# Fitting a minibinder to a Sel1 repeat protein

A phenylalanine is the only aromatic residue in an otherwise aliphatic and polar site on the Sel1 domain protein repeat-containing protein from Alkalilimnicola ehrlichii. This mostly helical surface was the target of an 88-residue minibinder that faced it with two helices. All structures and effects on binding described here were computed, not measured.

Target sequence: MRAEAQEGNPDAQYALGYMYFNGQGVEPDLDEAMEWIRRAAEQGHRPALEALTQLAAIGARKPTTAEDRPQEPEDDATGS

Starting binder: DNLSSSESPEERRRELKKMIKEAISQIPEIVKRKKSIYRELIRAAASPSSDSEEIRRLIRQLKRIIFFIRVAIELLIILIKALEEASA

Computed backbone of the complex, before any changes:
Amino acid sequence: MRAEAQEGNPDAQYALGYMYFNGQGVEPDLDEAMEWIRRAAEQGHRPALEALTQLAAIGARKPTTAEDRPQEPEDDATGS
Amino acid sequence: DNLSSSESPEERRRELKKMIKEAISQIPEIVKRKKSIYRELIRAAASPSSDSEEIRRLIRQLKRIIFFIRVAIELLIILIKALEEASA
Repeated sequence: MRAEAQEGNPDAQYALGYMYFNGQGVEPDLDEAMEWIRRAAEQGHRPALEALTQLAAIGARKPTTAEDRPQEPEDDATGS
Repeated sequence: DNLSSSESPEERRRELKKMIKEAISQIPEIVKRKKSIYRELIRAAASPSSDSEEIRRLIRQLKRIIFFIRVAIELLIILIKALEEASA
């Protein structure tokens, strides 16, 4: 997988970046994740581009993971 | 290359502009979340009752939200470059 990613295979680049992002079989490394996903997306790889779009949207929306605690429950919802 | 061959050049440019607009609109929301997580971390660090597990969780959340800001910026750079190529 890493060798195929180094050769420029965008499916392998996206898969490797995904593994670094989630710590799947490797230590999580967001710098490595971004590097590989960016390379795939720059080649026009649709799944990589959609993943970046989804990640940005997840960052912009309310988290659906274990971070469901209220941020400002009694005061202001804008997080001031 | 799906992005470059999906539609006519004008339709491709329209799609890219839509994606750029969406990404731009997301950045302020991600920044709001970063500010909220940072504020919560400051409160936890100042509280004698907070434990190190809560602080570590908040630091992990802060790292992830900073990464999402980076994602949105890098996505914009990629999309703008693609738009320039589609406009040339």

Each variant was made from the best design so far. Residues belong to the binder unless identified as the target's.

## 1. R33E and R39K

In helix 1, R33 hydrogen-bonded to the backbone of target G59 and R61 and lay against target A60 and R61, while R39 had no lasting contact. The variant gave a predicted loss and was dropped. Neither new residue held onto the target, and the binder shifted. Glutamate cannot donate hydrogen bonds to backbone carbonyls as arginine does, a likely cause.

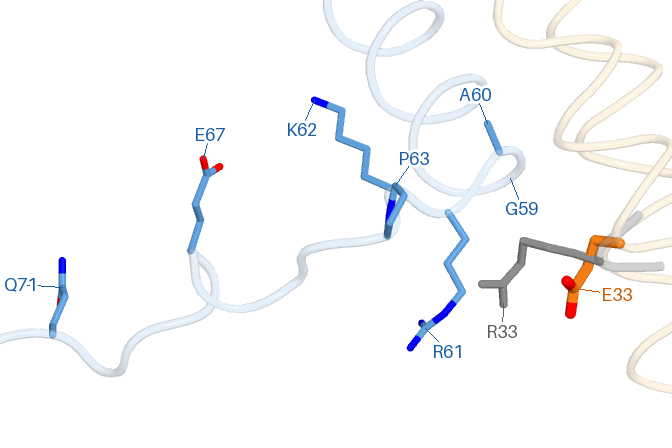
R33E near target G59, A60 and R61, with the old side chain gray, the new one orange and target residues blue. Here and below, any dashes link polar atoms that lie close in one sampled model; the description keeps to bonds found in a majority of the models.

## 2. Q26H and F68L

Q26 in helix 1 rested on target A56, A57 and A60, and F68 in helix 2 on target L55, I58 and G59. A predicted gain followed, and both mutations were kept. H26 retained the same partners. L68 let go of target I58, whose backbone now accepted a hydrogen bond from R33. The smaller leucine may have let this end of the target helix settle closer.

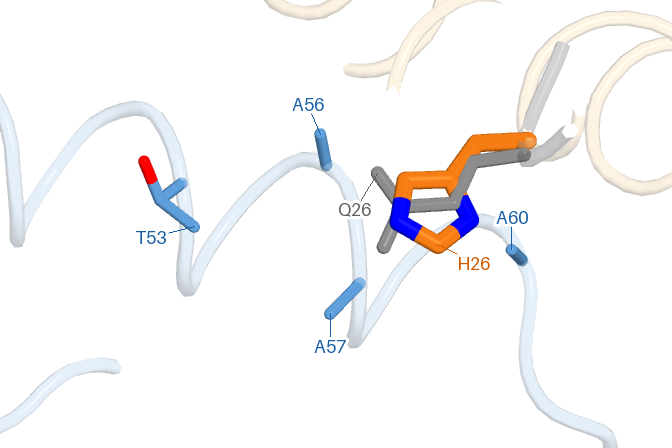
Q26H beside target T53, A56, A57 and A60.

## 3. V71A and I78M

Along helix 2, V71 touched target L52 and L55, and I78 touched target R38, A41 and E42. The predicted loss was large, and the pair was discarded. The binder could no longer be placed reliably, so new contacts were unknown. Alanine may have left a gap beside the leucines, or flexible methionine may have fitted less snugly than branched isoleucine.

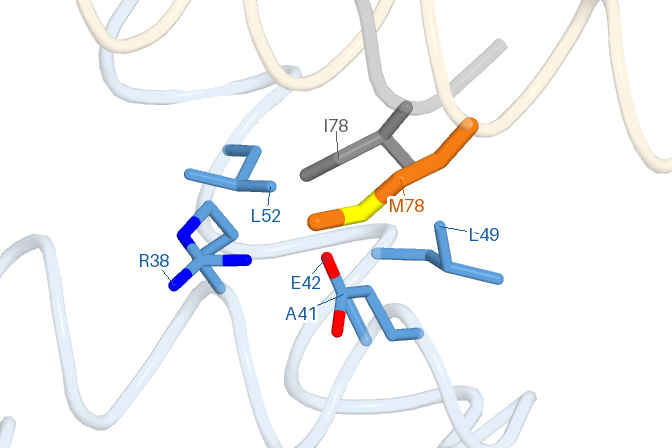
I78M with target R38, A41 and E42.

## 4. I30S and A72M

I30 in helix 1 covered target G59 and A60, while A72 in helix 2 grazed target A56. This variant was set aside after a large predicted loss. Its position on the target was uncertain. Serine would remove a nonpolar cover, and methionine might crowd the spot where the helices met; either could have been responsible.

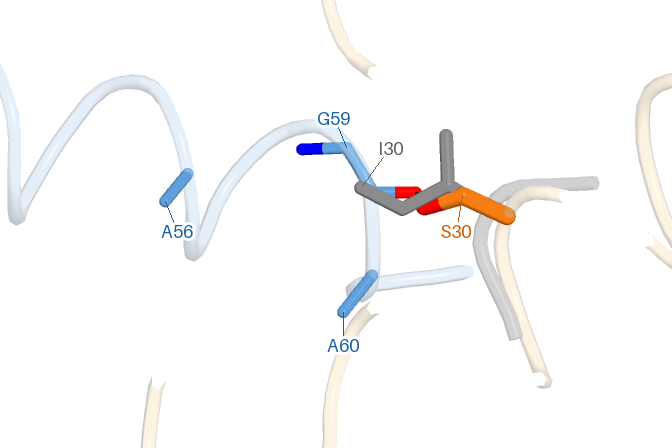
I30S facing target A56, G59 and A60.

## 5. L3E and F67M

L3, in the N-terminal loop, leaned on target L49, and F67 in helix 2 met target F21 and L30. Replacing them brought a large predicted loss, so both stayed as they were. No dependable arrangement emerged. The variant plausibly suffered from putting a charge beside a leucine, from giving up a broad aromatic face, or from both.

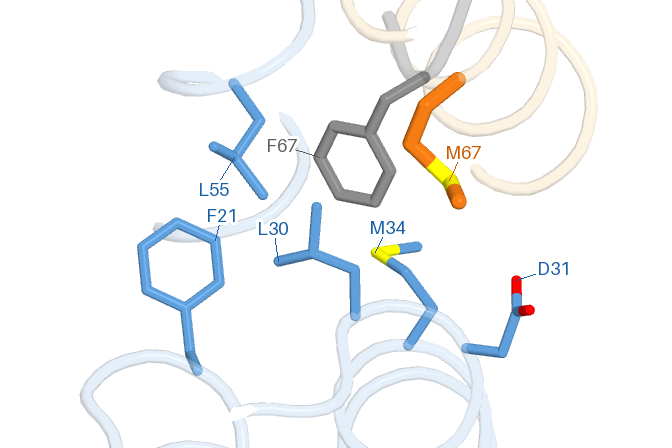
F67M among target F21, L30, M34 and L55.

## 6. D1R and I30G

D1, at the tip of the loop, had no consistent partner, whereas I30 sat over target G59 and A60. The result was a predicted loss, and neither mutation was kept. G30 only brushed those residues, and R33 no longer nestled against target G59, although L68 reached target I58. As with serine, the missing hydrophobic bulk probably mattered, and glycine can also loosen a helix.

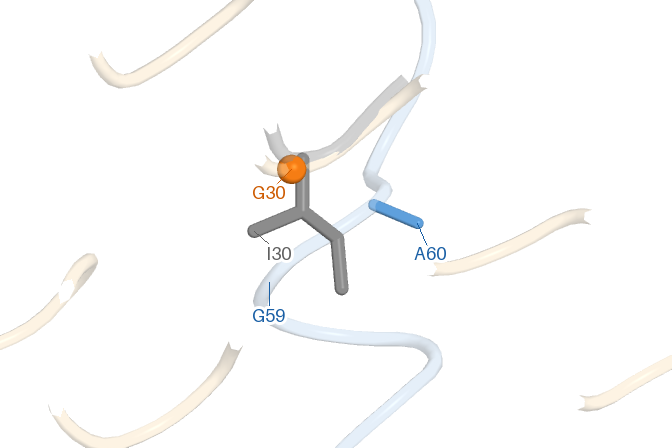
I30G near target G59 and A60, with the old binder laid onto the new pose.

## 7. I65V and L75Y

In helix 2, I65 contacted target G59, and L75 contacted target L52 and T53. A large predicted loss ruled the variant out. It had no well-defined binding position to inspect. Valine trims only one carbon, so the likelier culprit was tyrosine, whose long, rigid ring may not have fitted in the middle of the interface.

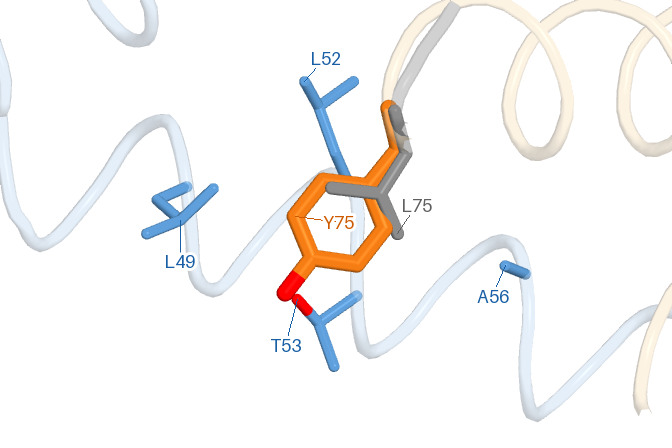
L75Y near target L52 and T53, with the variant laid onto the earlier design's pose.

## 8. R70I and K81E

R70 in helix 2 formed a salt bridge with target D31 and touched target M34; K81, farther along, had no stable contact. The pair was rejected with a large predicted loss, and its placement was unresolved. Isoleucine cannot pair with aspartate, and a glutamate at 81 might also have been repelled by target E42.

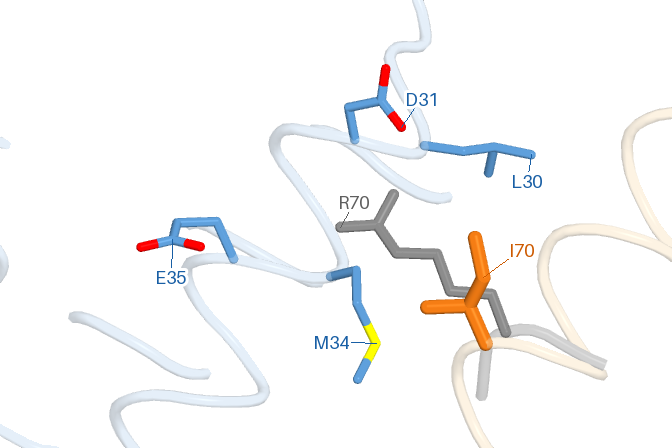
R70I beside target L30, D31, M34 and E35.

## 9. E29D and K81S

E29 in helix 1 lay against target A60, and K81 had no regular partner. These mutations produced a predicted loss and were left behind. D29 still touched the alanine and S81 remained free, so the contacts did not explain the result. Both new residues favor helices less than the old ones, which may have contributed.

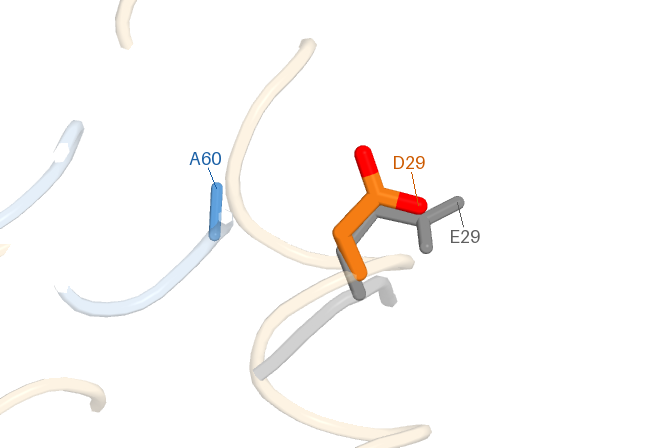
E29D next to target A60.

## 10. S4D and F67W

The loop residue S4 made no persistent contact, while F67 rested against target F21 and L30. With a predicted gain, this became the best design so far. W67 kept both partners, reached target M34 and L55, and hydrogen-bonded to the backbone of target L30, though R33 slipped off target R61. D4 stayed unengaged, so tryptophan probably made the difference: its indole offers a wider nonpolar face along with an NH donor.

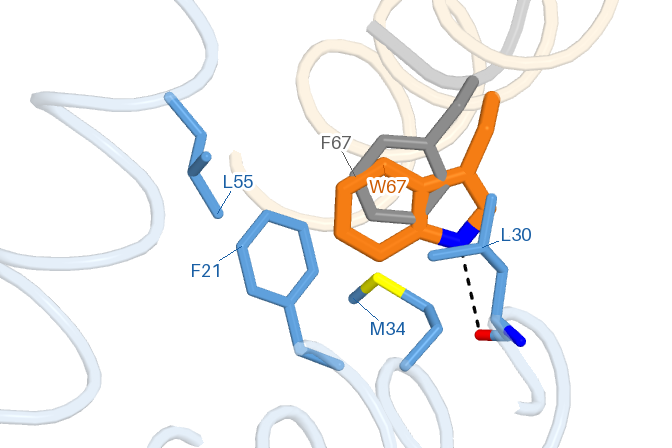
F67W among target F21, L30, M34 and L55.

## 11. R70Y and L75M

R70 paired with target D31 and lay along target M34, while L75 sat on target L52 and T53. The variant showed a large predicted loss and went no further. No trustworthy pose was found. Like isoleucine before it, tyrosine removed the charge facing target D31, which suggested that the salt bridge mattered, although methionine at 75 could have shared the blame.

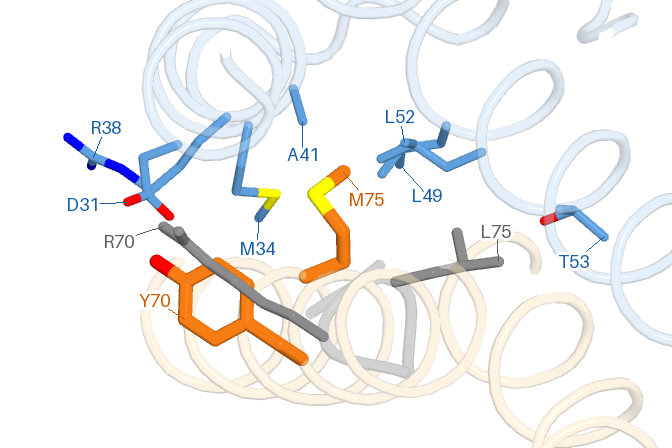
L75M and R70Y with target D31, M34, L52 and T53.

## 12. R33F and L75M

R33 hydrogen-bonded to the backbone of target I58 and G59, close to the like charge of target R61; L75 touched target L52 and T53. The outcome was a large predicted loss, and both mutations were discarded. The binder's position became uncertain. Phenylalanine would relieve any repulsion but forfeit the hydrogen bonds. Since L75M also appeared in the previous variant, it too was suspect.

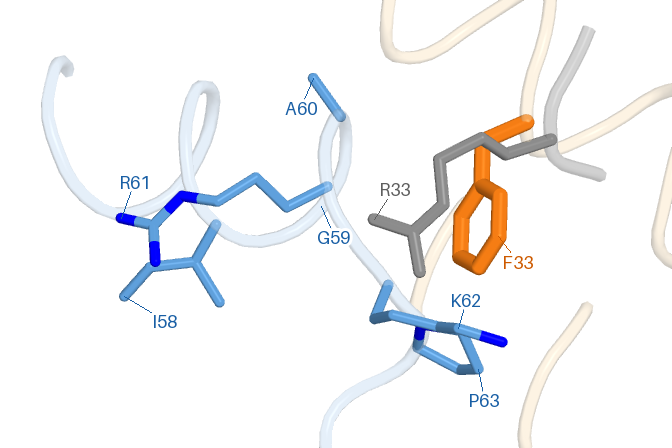
R33F near target I58, G59, A60 and R61.

## 13. E7D and E29R

E7 in the loop skimmed target R46, and E29 touched target A60. Predicted binding was essentially unchanged, and the best design so far stood. D7 had no steady partner, while R29 still met the alanine. Tolerance of a charge reversal suggested that this contact used the side chain's carbon stem rather than its tip.

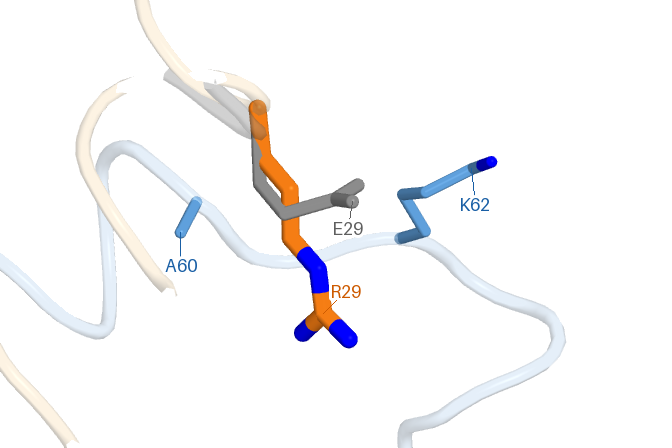
E29R beside target A60 and K62.

## 14. R33Y and L68H

R33 bonded to the backbone of target I58 and G59, and L68 lay on target L55 and G59. A predicted loss meant that neither change was adopted. Y33 traded its hydrogen bonds for contact with target P63. H68 added a bond to the backbone of target L55 and touched target I58, and R64, V71 and E74 also gained contacts. These additions apparently could not offset losing the arginine or burying a polar histidine.

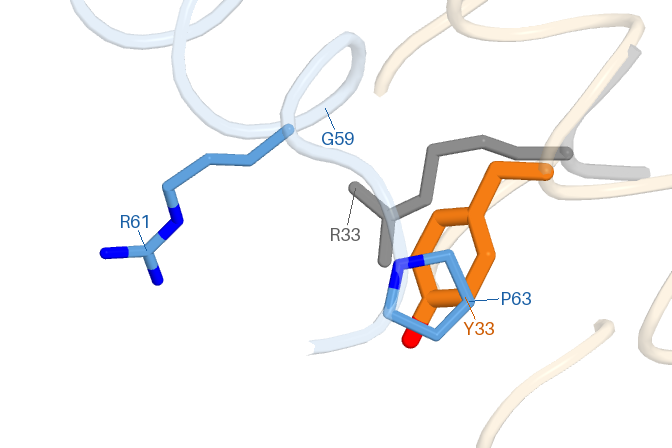
R33Y with target G59, R61 and P63, the old binder laid onto the new pose.

## 15. A72G and A82L

A72 lightly touched target A56, and A82, near the end of helix 2, had no lasting contact. Together the mutations yielded a predicted gain and were carried forward. L82 reached target G44 and L49, E74 formed a salt bridge with target R38, and G72 still only grazed target A56. Leucine probably helped by extending the hydrophobic interface, though its effect was not separated from glycine's.

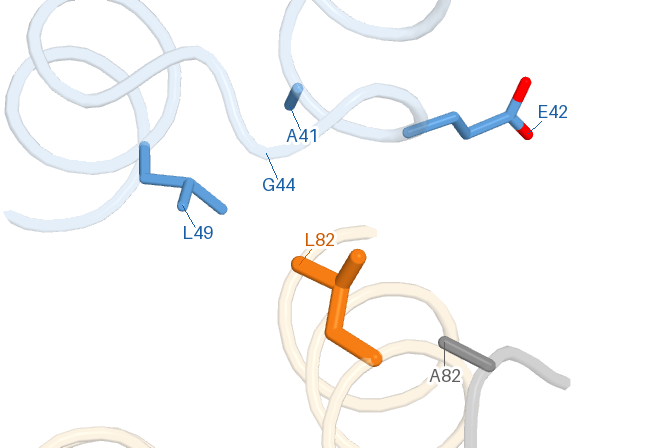
A82L near target A41, E42, G44 and L49.

## 16. N2P and Q61E

N2 in the loop brushed target R46, and Q61 in helix 2 had no regular contact. The prediction stayed about level, so the pair was not retained. Neither P2 nor E61 engaged the target, consistent with both positions lying outside the main interface.

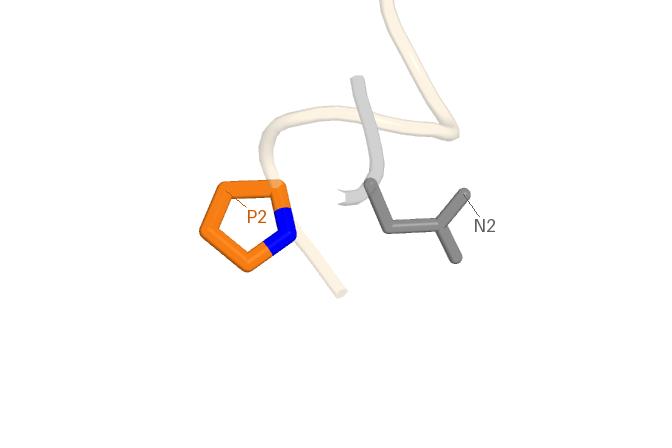
N2P, with the old binder laid onto the new pose and no target residue close enough to draw.

## 17. H26M and L75N

H26 spanned target A56, A57 and A60, while L75 met target L52 and T53. This combination led to a predicted loss and was dropped. M26 covered the same alanines, but N75 lost target T53. Asparagine seemed the more likely cause, since it set a polar amide against target L52, where leucine had offered a matching nonpolar surface.

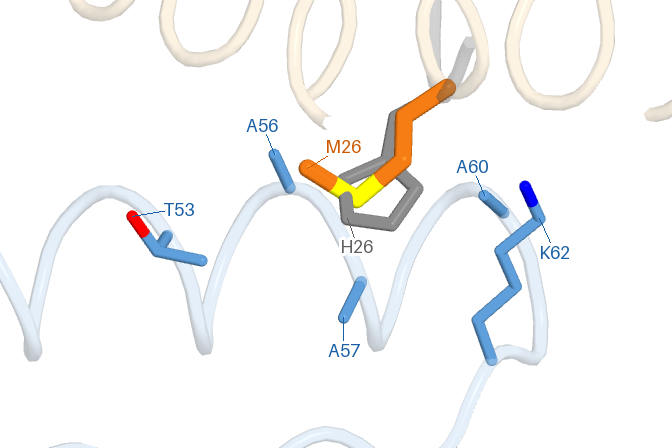
H26M beside target T53, A56, A57 and A60.

## 18. W67Y and K81R

W67 contacted target F21, L30 and L55 and bonded to the backbone of target L30; K81 had no steady partner. The predicted loss was large, and the earlier residues stayed. Y67 kept the hydrogen bond but lost the packing, and R81 scarcely reached target E42. V71 picked up target M34, but I30 left target A56 and the E74 salt bridge broke. The hydrogen bond alone seemed a poor substitute for a well-seated ring.

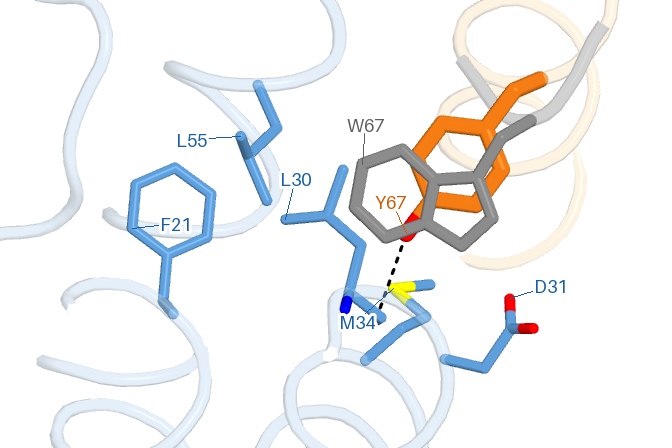
W67Y among target F21, L30, M34 and L55.

## 19. H26Q and E29K

H26 lay across target A56, A57 and A60, and E29 shared target A60. There was no clear predicted gain or loss, and the best design so far remained. Both new residues kept the same partners. Because restoring glutamine made little difference, F68L may have driven the gain in variant 2, although E29K clouded the comparison.

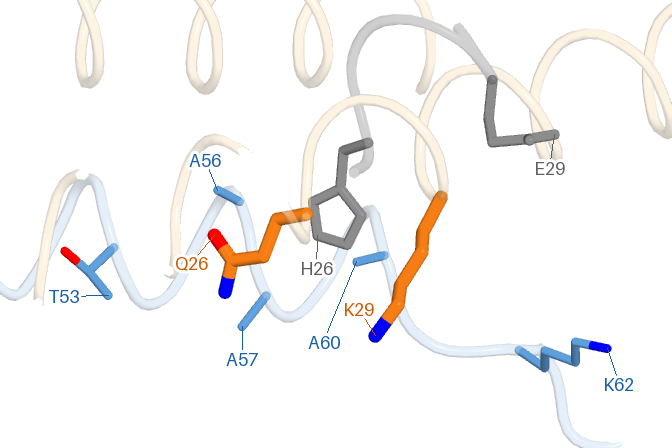
H26Q and E29K with target A56, A57, A60 and K62.

## The resulting design

Variant 15 was the best overall, carrying S4D, Q26H, F67W, F68L, A72G and A82L. It showed a large predicted gain over the start, with a confidently modelled interface.

Final binder: DNLDSSESPEERRRELKKMIKEAISHIPEIVKRKKSIYRELIRAAASPSSDSEEIRRLIRQLKRIIWLIRVGIELLIILIKLLEEASA

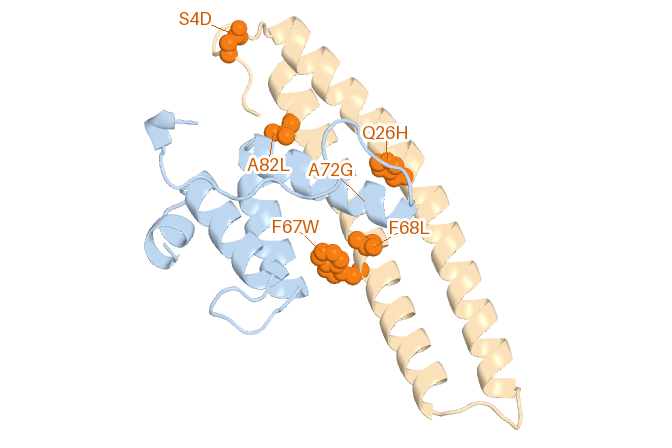
The whole final complex, with the target pale blue, the binder pale orange and side chains that differ from the start as orange spheres.

## What this target wants

The predictions favored a hydrophobic stripe along helix 2. Tryptophan at 67 met target F21, L30 and L55 and donated a backbone hydrogen bond. Branched aliphatic residues followed: L68 on target L55 and G59, V71 and L75 around target L52, I78 over target A41, and L82 against target G44 and L49. From helix 1, I30 covered the small target residues A56, G59 and A60.

Around this stripe, the favored design used R33 to bond to the backbone of target I58 and G59, R70 to pair with target D31, and E74 to pair with target R38. E7 and E15 also formed salt bridges with target R46 in the final model. Position 26 accepted histidine or glutamine, and position 29 accepted long side chains of either charge.

Mutations always came in pairs, so individual roles remained inferences. With that caution, the predictions argued against replacing R33 or R70, shrinking I30 or V71, putting methionine or tyrosine at 67, and exchanging L75 for a bulkier, more flexible or more polar residue.